Q: What surface of the target does the binder cover? The target is a bacterial DUF4258 domain-containing protein, and the binder is a 94-residue minibinder.

Target: MKTALDLRSIDWERHVLERLLQRSIPREAVIEVLKIGECIEDYPDDRPFPSGLFLGWHGGKPLHVVVALNELAPRLFIITAYEPDLKHFEPDFRTRRGQ

Starting binder: QLVSDFLINDAFLAQVSEEELRDIARLLSSPEGLPEFFRKYSNAELRPDGDRVRVRLKIGGAPDDEVFEYSREEVEEFRRRMLALVREQLALRQ

Folding the sequences together gives this model.
Amino acid sequence: MKTALDLRSIDWERHVLERLLQRSIPREAVIEVLKIGECIEDYPDDRPFPSGLFLGWHGGKPLHVVVALNELAPRLFIITAYEPDLKHFEPDFRTRRGQ
Amino acid sequence: QLVSDFLINDAFLAQVSEEELRDIARLLSSPEGLPEFFRKYSNAELRPDGDRVRVRLKIGGAPDDEVFEYSREEVEEFRRRMLALVREQLALRQ
């Protein structure tokens, strides 16, 4: 996702908010990752809107945030957020382990 | 209600072609069309599981365990509401 993000246009869906609570991830941590984190993967073919994976840090721990962008509105949709693990990612938390 | 309500809404429907709207109306005309609708117009896999429906998201490289559960009633309400919106959009484009 290479478009500059407009963080004032974030939509917070109920199930995402419940998932964040379950994982003890505050909304401010998600916003911080989107502000100063790194977009480490693009998914331009995701439907209904293109999506991206962001890496950032909160409380010394890595955090991944998945967002979708409706470029026409524009609006950001938080799809999910999680602490990456070493089953799926190398220790840099930006490189997926090989298949 | 569903994460798909969040992404597939009136703003999305205003952007799709008339041909796509007709296809969506066809798919949503019965509950059996829902799995194909989700596969074609969102990156989600929808599977019934008893009296629940599981929605597995394949957006943004999310982990395989990113699954949301809904009641059959919630999913049916989504189908009916979305079909009504699609039909309204088709009528407006005449």

A: It covers a largely hydrophobic patch of strands, the neighbouring loops, and a helix bearing histidine and arginines. Every structure and binding effect described here is computed, not measured.

Q: The first step changes binder leucine 7 to phenylalanine and glutamate 66 to aspartate. Leu7 rests on target Pro48, Phe77 and Ile79, while Glu66 pairs with target Arg19 and Arg23 and hydrogen-bonds to Thr80. What happens?

A: Predicted affinity is about the same, so neither is kept. In a shifted pose, Phe7 meets target His15 and Ile79. Asp66 retains the salt bridges and hydrogen bond, suggesting that a shorter acid can serve.

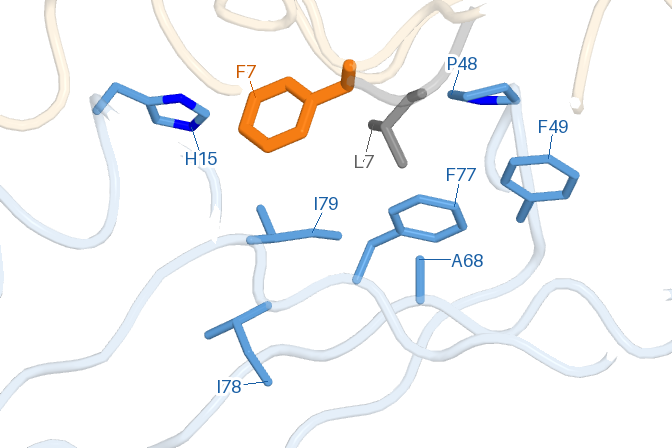
Binder leucine 7 to phenylalanine, with the old side chain gray, the new one orange, and target residues including His15 and Ile79 blue. In every panel, a dashed line is a polar contact in that particular model; a bond that most other predictions lack is treated as absent in the text.

Q: Binder Asn43 hydrogen-bonds to target Asp46 and the backbone of Arg47. What about asparagine 43 to glycine?

A: The modelled interaction gets weaker. No reliable pose emerges, but glycine probably gives up the side chain's hold on that target loop.

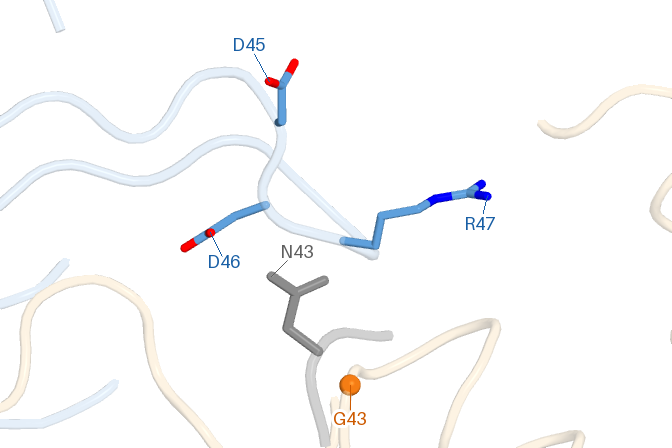
Binder asparagine 43 to glycine, beside target Asp46 and Arg47.

Q: And leucine 57 to phenylalanine, at a binder strand position with no consistent target contact?

A: It is inferior by the score. The pose is uncertain, so contacts offer no explanation.

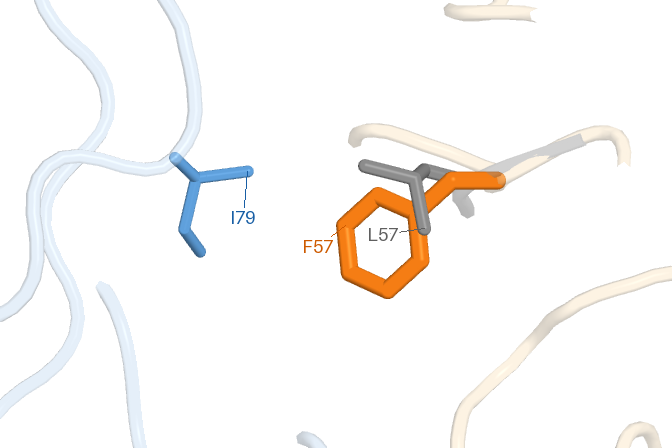
Binder leucine 57 to phenylalanine, near target Ile79.

Q: Next are isoleucine 8 to asparagine and glutamine 15 to phenylalanine. Binder Ile8 grazes target Pro48, and Gln15 lies against target Leu72.

A: The pair is predicted to diminish binding. There is no dependable pose, and neither substitution can be blamed alone.

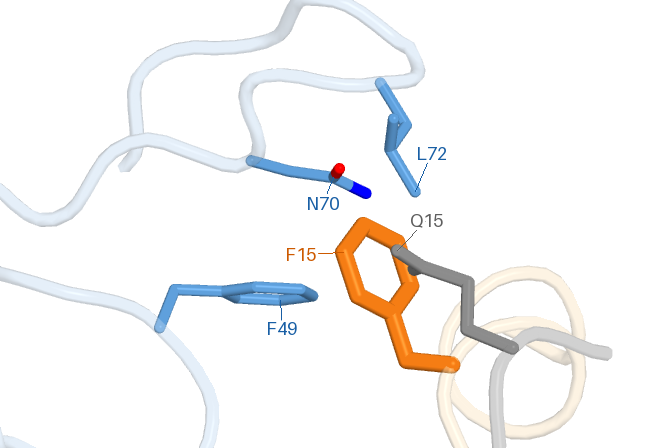
Binder glutamine 15 to phenylalanine, overlaid on the earlier pose near target Phe49, Asn70 and Leu72.

Q: What about glutamate 66 to tyrosine, in the binder loop that pairs with target Arg19 and Arg23?

A: Predicted affinity is much lower, and the binder's placement is unclear. A neutral ring cannot form those salt bridges, which likely explains the loss.

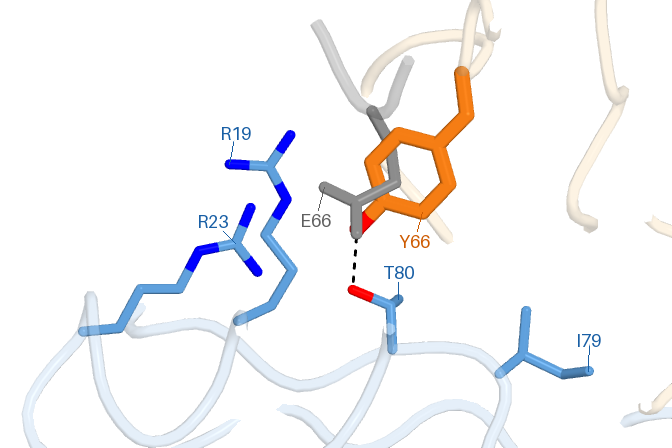
Binder glutamate 66 to tyrosine, by target Arg19, Arg23 and Thr80.

Q: In the binder's first helix, Phe6 touches target Asp11, Glu13 and Phe77, and Leu7 touches target Pro48, Phe77 and Ile79. How do phenylalanine 6 to alanine and leucine 7 to glycine fare?

A: They are far inferior by the score, with no trustworthy pose. Lost hydrophobic contact or a helix loosened by glycine could be responsible, but this step cannot separate the substitutions.

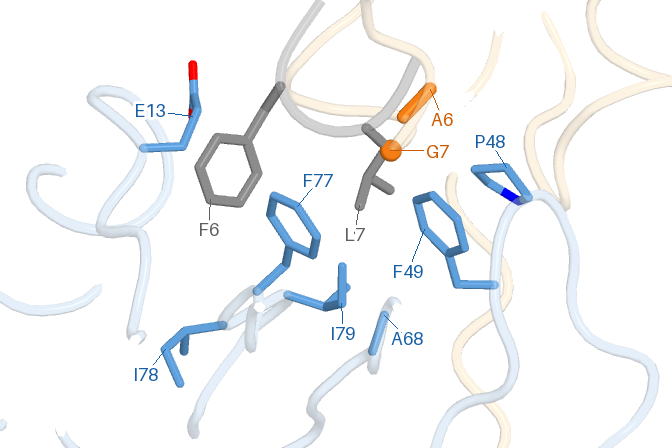
Binder phenylalanine 6 to alanine and leucine 7 to glycine, overlaid on the earlier pose near target Glu13, Pro48 and Phe77.

Q: Binder Ile59 sits against target Asp46 and Ile79. What does isoleucine 59 to lysine do?

A: Predicted binding holds level, so the starting sequence remains the best design so far. Lys59 still touches target Ile79 and hydrogen-bonds to the Arg47 backbone. Its long hydrocarbon stem may stand in for isoleucine.

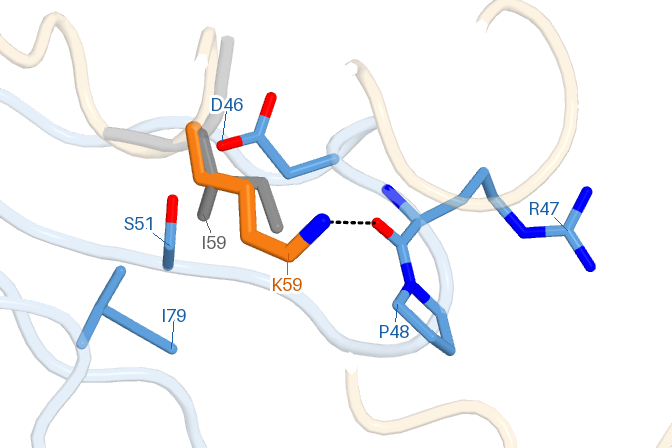
Binder isoleucine 59 to lysine, near target Asp46, Arg47 and Ile79.

Q: How about leucine 57 to isoleucine with glycine 60 to tyrosine? Binder Leu57 has no regular partner, while the Gly60 backbone hydrogen-bonds to target Asp46 and Ser51.

A: The pair is comparable by the score and is not kept. Ile57 also lacks a partner, and Tyr60 leans on target Tyr43 and Asp46. Lost bonds to target Thr80 and Arg19 may offset that packing.

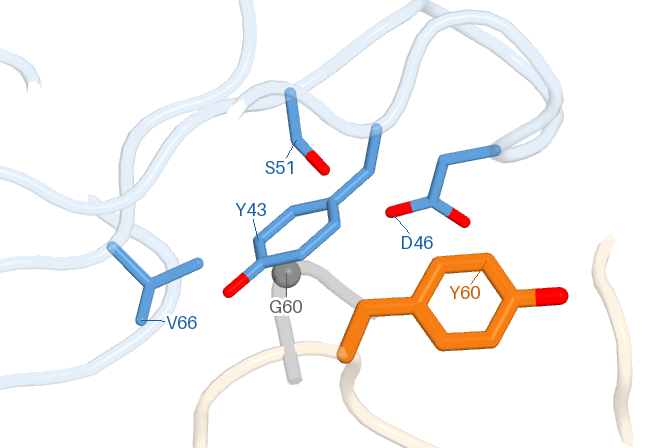
Binder glycine 60 to tyrosine, near target Tyr43, Asp46 and Ser51.

Q: What about asparagine 43 to tyrosine, where the binder hydrogen-bonds to target Asp46 and Arg47?

A: This is predicted to boost binding and becomes the best design so far. The ring lies against target Asp46, Arg47, Pro48, Ala68 and Ile79, and the side chain hydrogen-bonds to the Phe49 backbone. Spanning the loop and hydrophobic strands probably helps. The pose also shifts, bringing binder Leu57 onto target Ile79 and Thr80 and taking binder Phe6 off target Glu13 and Phe77.

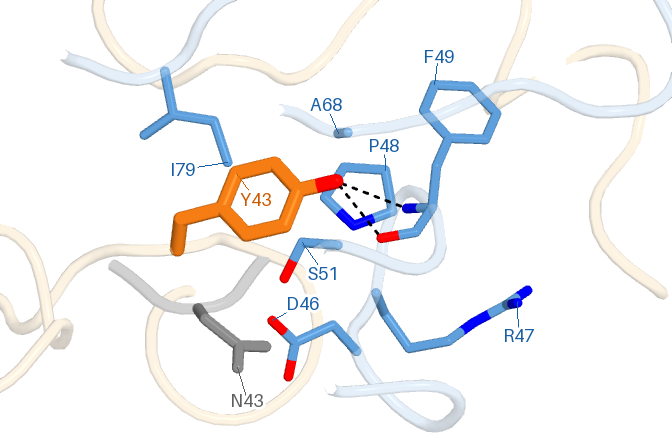
Binder asparagine 43 to tyrosine, among target Asp46, Pro48, Phe49, Ala68 and Ile79.

Q: Binder Asp5 only brushes target His15. Does aspartate 5 to isoleucine matter?

A: Predicted affinity hardly moves, and Asp5 stays. Ile5 does settle against target His15, apparently to little benefit.

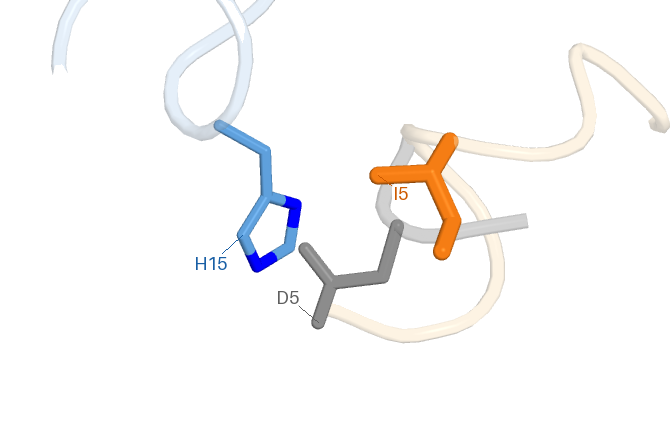
Binder aspartate 5 to isoleucine, beside target His15.

Q: Next come glutamate 20 to tyrosine and tyrosine 43 to asparagine. Binder Glu20 forms a salt bridge with target Arg47, and binder Tyr43 spans the target's loop and strands.

A: The modelled interaction gets much weaker, with no reliable pose. The pair undoes the earlier gain, and losing the salt bridge may add to the cost.

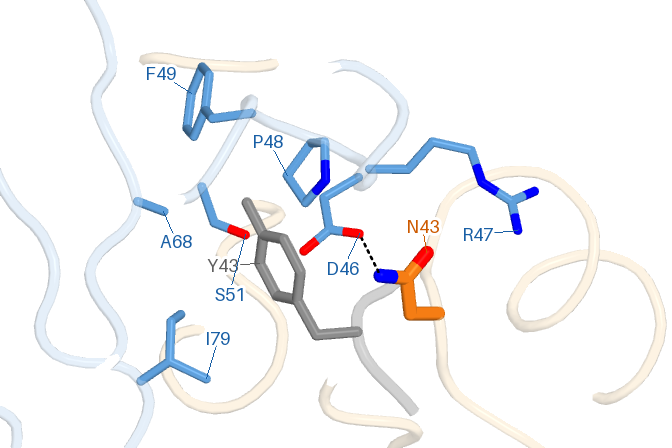
Binder tyrosine 43 to asparagine, near target Asp46, Arg47 and Ile79.

Q: Binder Glu66 now pairs with target Arg23 and hydrogen-bonds to Thr80. What follows from glutamate 66 to arginine?

A: It is predicted to diminish binding sharply. The pose is unresolved, but repulsion from the target's arginines is plausible. Together with the aspartate and tyrosine results, this points to a need for negative charge.

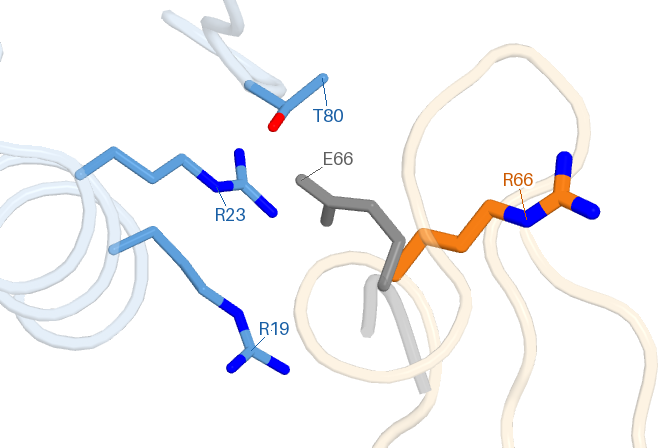
Binder glutamate 66 to arginine, overlaid on the earlier pose by target Arg19, Arg23 and Thr80.

Q: What about phenylalanine 12 to tyrosine with phenylalanine 68 to tyrosine? Binder Phe12, in a helix, touches target Pro48 and Phe49. Binder Phe68, in a strand, touches target His15.

A: Predicted affinity is higher, and both carry forward. Tyr12 keeps the same partners, while Tyr68 adds packing and a hydrogen bond with target Arg19, which also regains its salt bridge to binder Glu66. Those contacts may help, though this step isolates neither substitution.

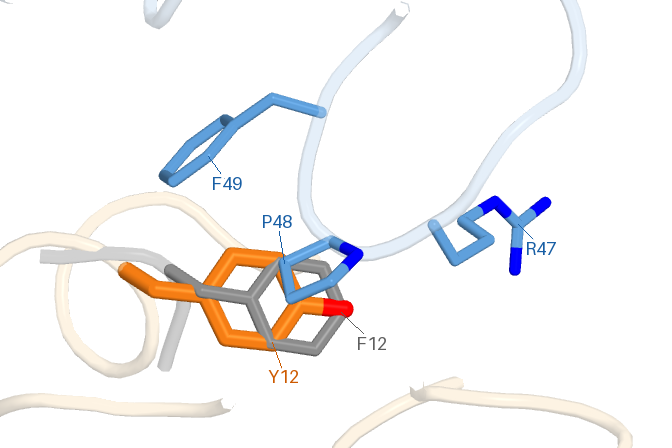
Binder phenylalanine 12 to tyrosine, beside target Pro48 and Phe49.

Q: And tyrosine 12 to leucine, where the binder meets target Pro48 and Phe49?

A: It is about equal by the score, so Tyr12 stays. Leu12 keeps both contacts and reaches target Phe77, suggesting that a ring is not essential.

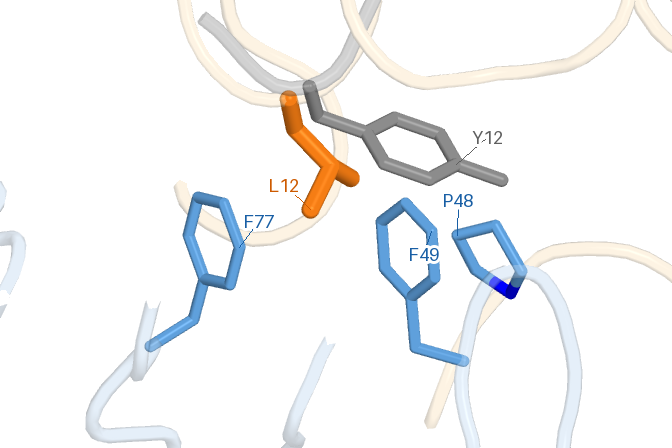
Binder tyrosine 12 to leucine near target Pro48, Phe49 and Phe77, with the old binder overlaid on the new pose.

Q: Binder Phe6 now has no lasting target contact. How does phenylalanine 6 to alanine fare alone?

A: It is superior by the score and is kept. Ala6 touches target Glu13, and binder Val3 meets target His15, perhaps because less bulk lets the helix settle. The earlier loss involving Ala6 may therefore reflect Gly7 or the different pose.

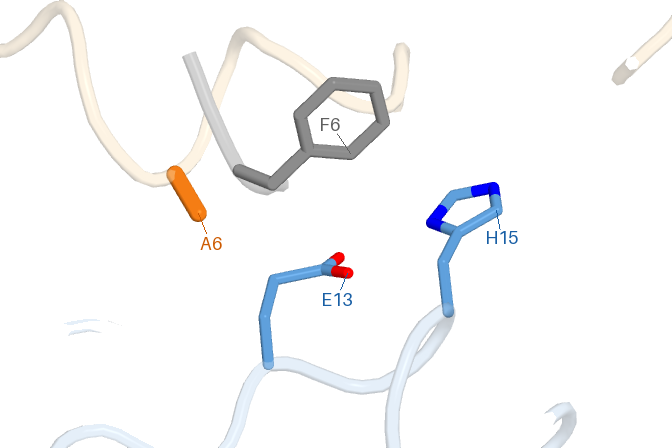
Binder phenylalanine 6 to alanine, near target Glu13 and His15.

Q: What of tyrosine 12 to phenylalanine with glycine 61 to alanine? Binder Tyr12 rests on target Pro48 and Phe49, and Gly61 skims target Tyr82, His88, Phe89 and Arg96.

A: Predicted affinity is lower. Phe12 keeps its partners, and Ala61 touches target His88 and Phe89 while its backbone bonds to Tyr82. Binder Ile59 loses target Tyr43, however, and binder Gly60 loses target Arg96, which may outweigh the gains.

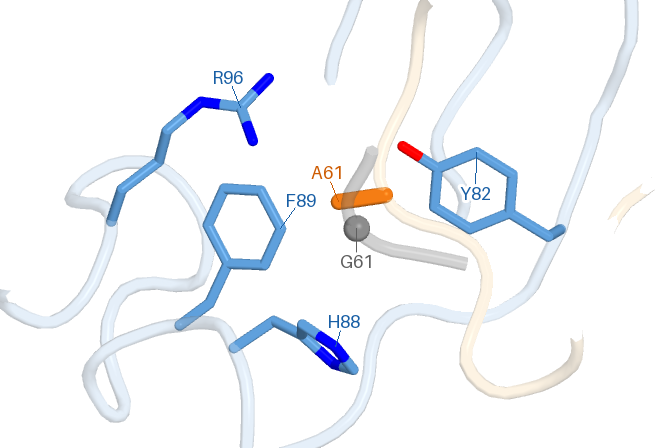
Binder glycine 61 to alanine, among target Tyr82, His88, Phe89 and Arg96.

Q: The backbone of binder Gly60 hydrogen-bonds to target Arg96. What about glycine 60 to proline?

A: The modelled interaction gets far weaker. That bond survives, but binder Leu57 leaves target Ile79 and Thr80, and binder Ile59 trades target Tyr43 for Ile79. Since tyrosine is tolerated here in an earlier pair, proline's rigidity is a likelier cause than its size.

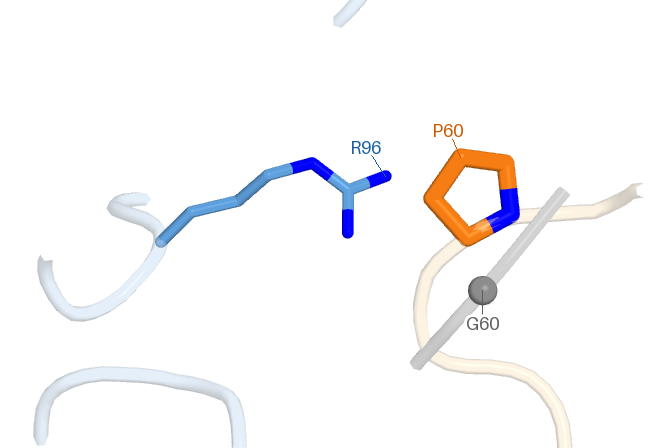
Binder glycine 60 to proline, beside target Arg96.

Q: And tyrosine 12 to phenylalanine alone, against target Pro48 and Phe49?

A: It is predicted to diminish binding, so Tyr12 stays and Ala61 need not explain the earlier loss. Local packing persists, but binder Leu57 loses target Ile79 and Thr80, and binder Ile59 loses target Tyr43. Leucine also lacks a hydroxyl yet is tolerated, so the contacts at position 12 leave this unexplained.

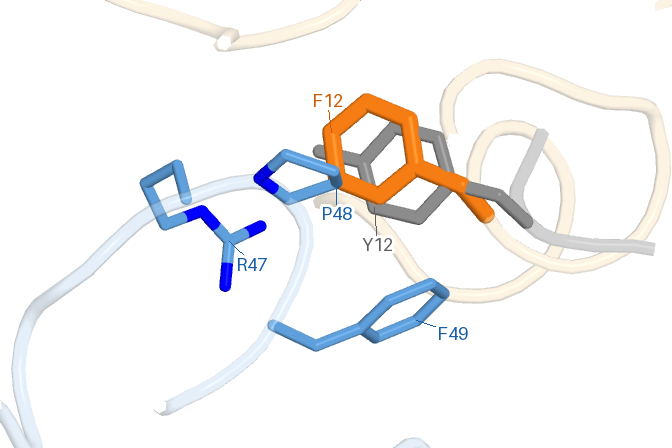
Binder tyrosine 12 to phenylalanine, beside target Arg47, Pro48 and Phe49.

Q: Which design is best overall?

A: It combines phenylalanine 6 to alanine, phenylalanine 12 to tyrosine, asparagine 43 to tyrosine and phenylalanine 68 to tyrosine. It is far superior to the start by the score, with a confidently predicted interface.

Final binder: QLVSDALINDAYLAQVSEEELRDIARLLSSPEGLPEFFRKYSYAELRPDGDRVRVRLKIGGAPDDEVYEYSREEVEEFRRRMLALVREQLALRQ

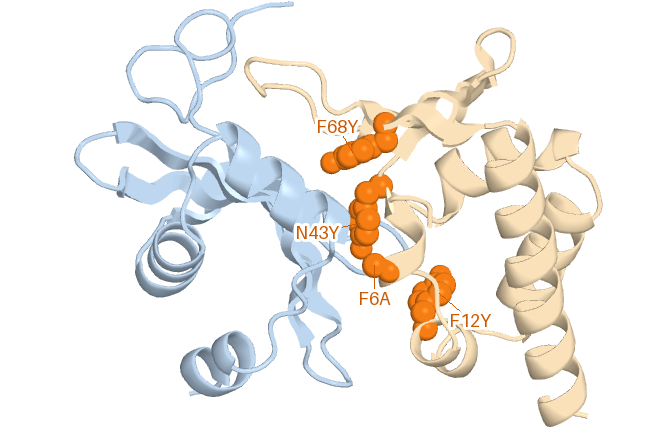
The final complex, with the target pale blue, the binder pale orange and the substituted side chains as orange spheres.

Q: What does this target want from a binder?

A: The predictions favor tyrosine at binder position 43, reaching from the target's Asp46 loop to Ala68 and Ile79, and an acid at binder position 66 facing target Arg19 and Arg23. They prefer tyrosine or leucine at 12 against target Pro48 and Phe49, and, in the shifted pose, a small alanine at 6.

Binder Leu7 and Leu57 cover the target's strands, Glu20 pairs with target Arg47, and Tyr68 lies on target His15 and Arg19, though their separate contributions are less certain. The predictions argue against glycine at binder position 43, tyrosine or arginine at 66, proline at 60, phenylalanine at 12 or 57, and stripping the side chains from 6 and 7 together.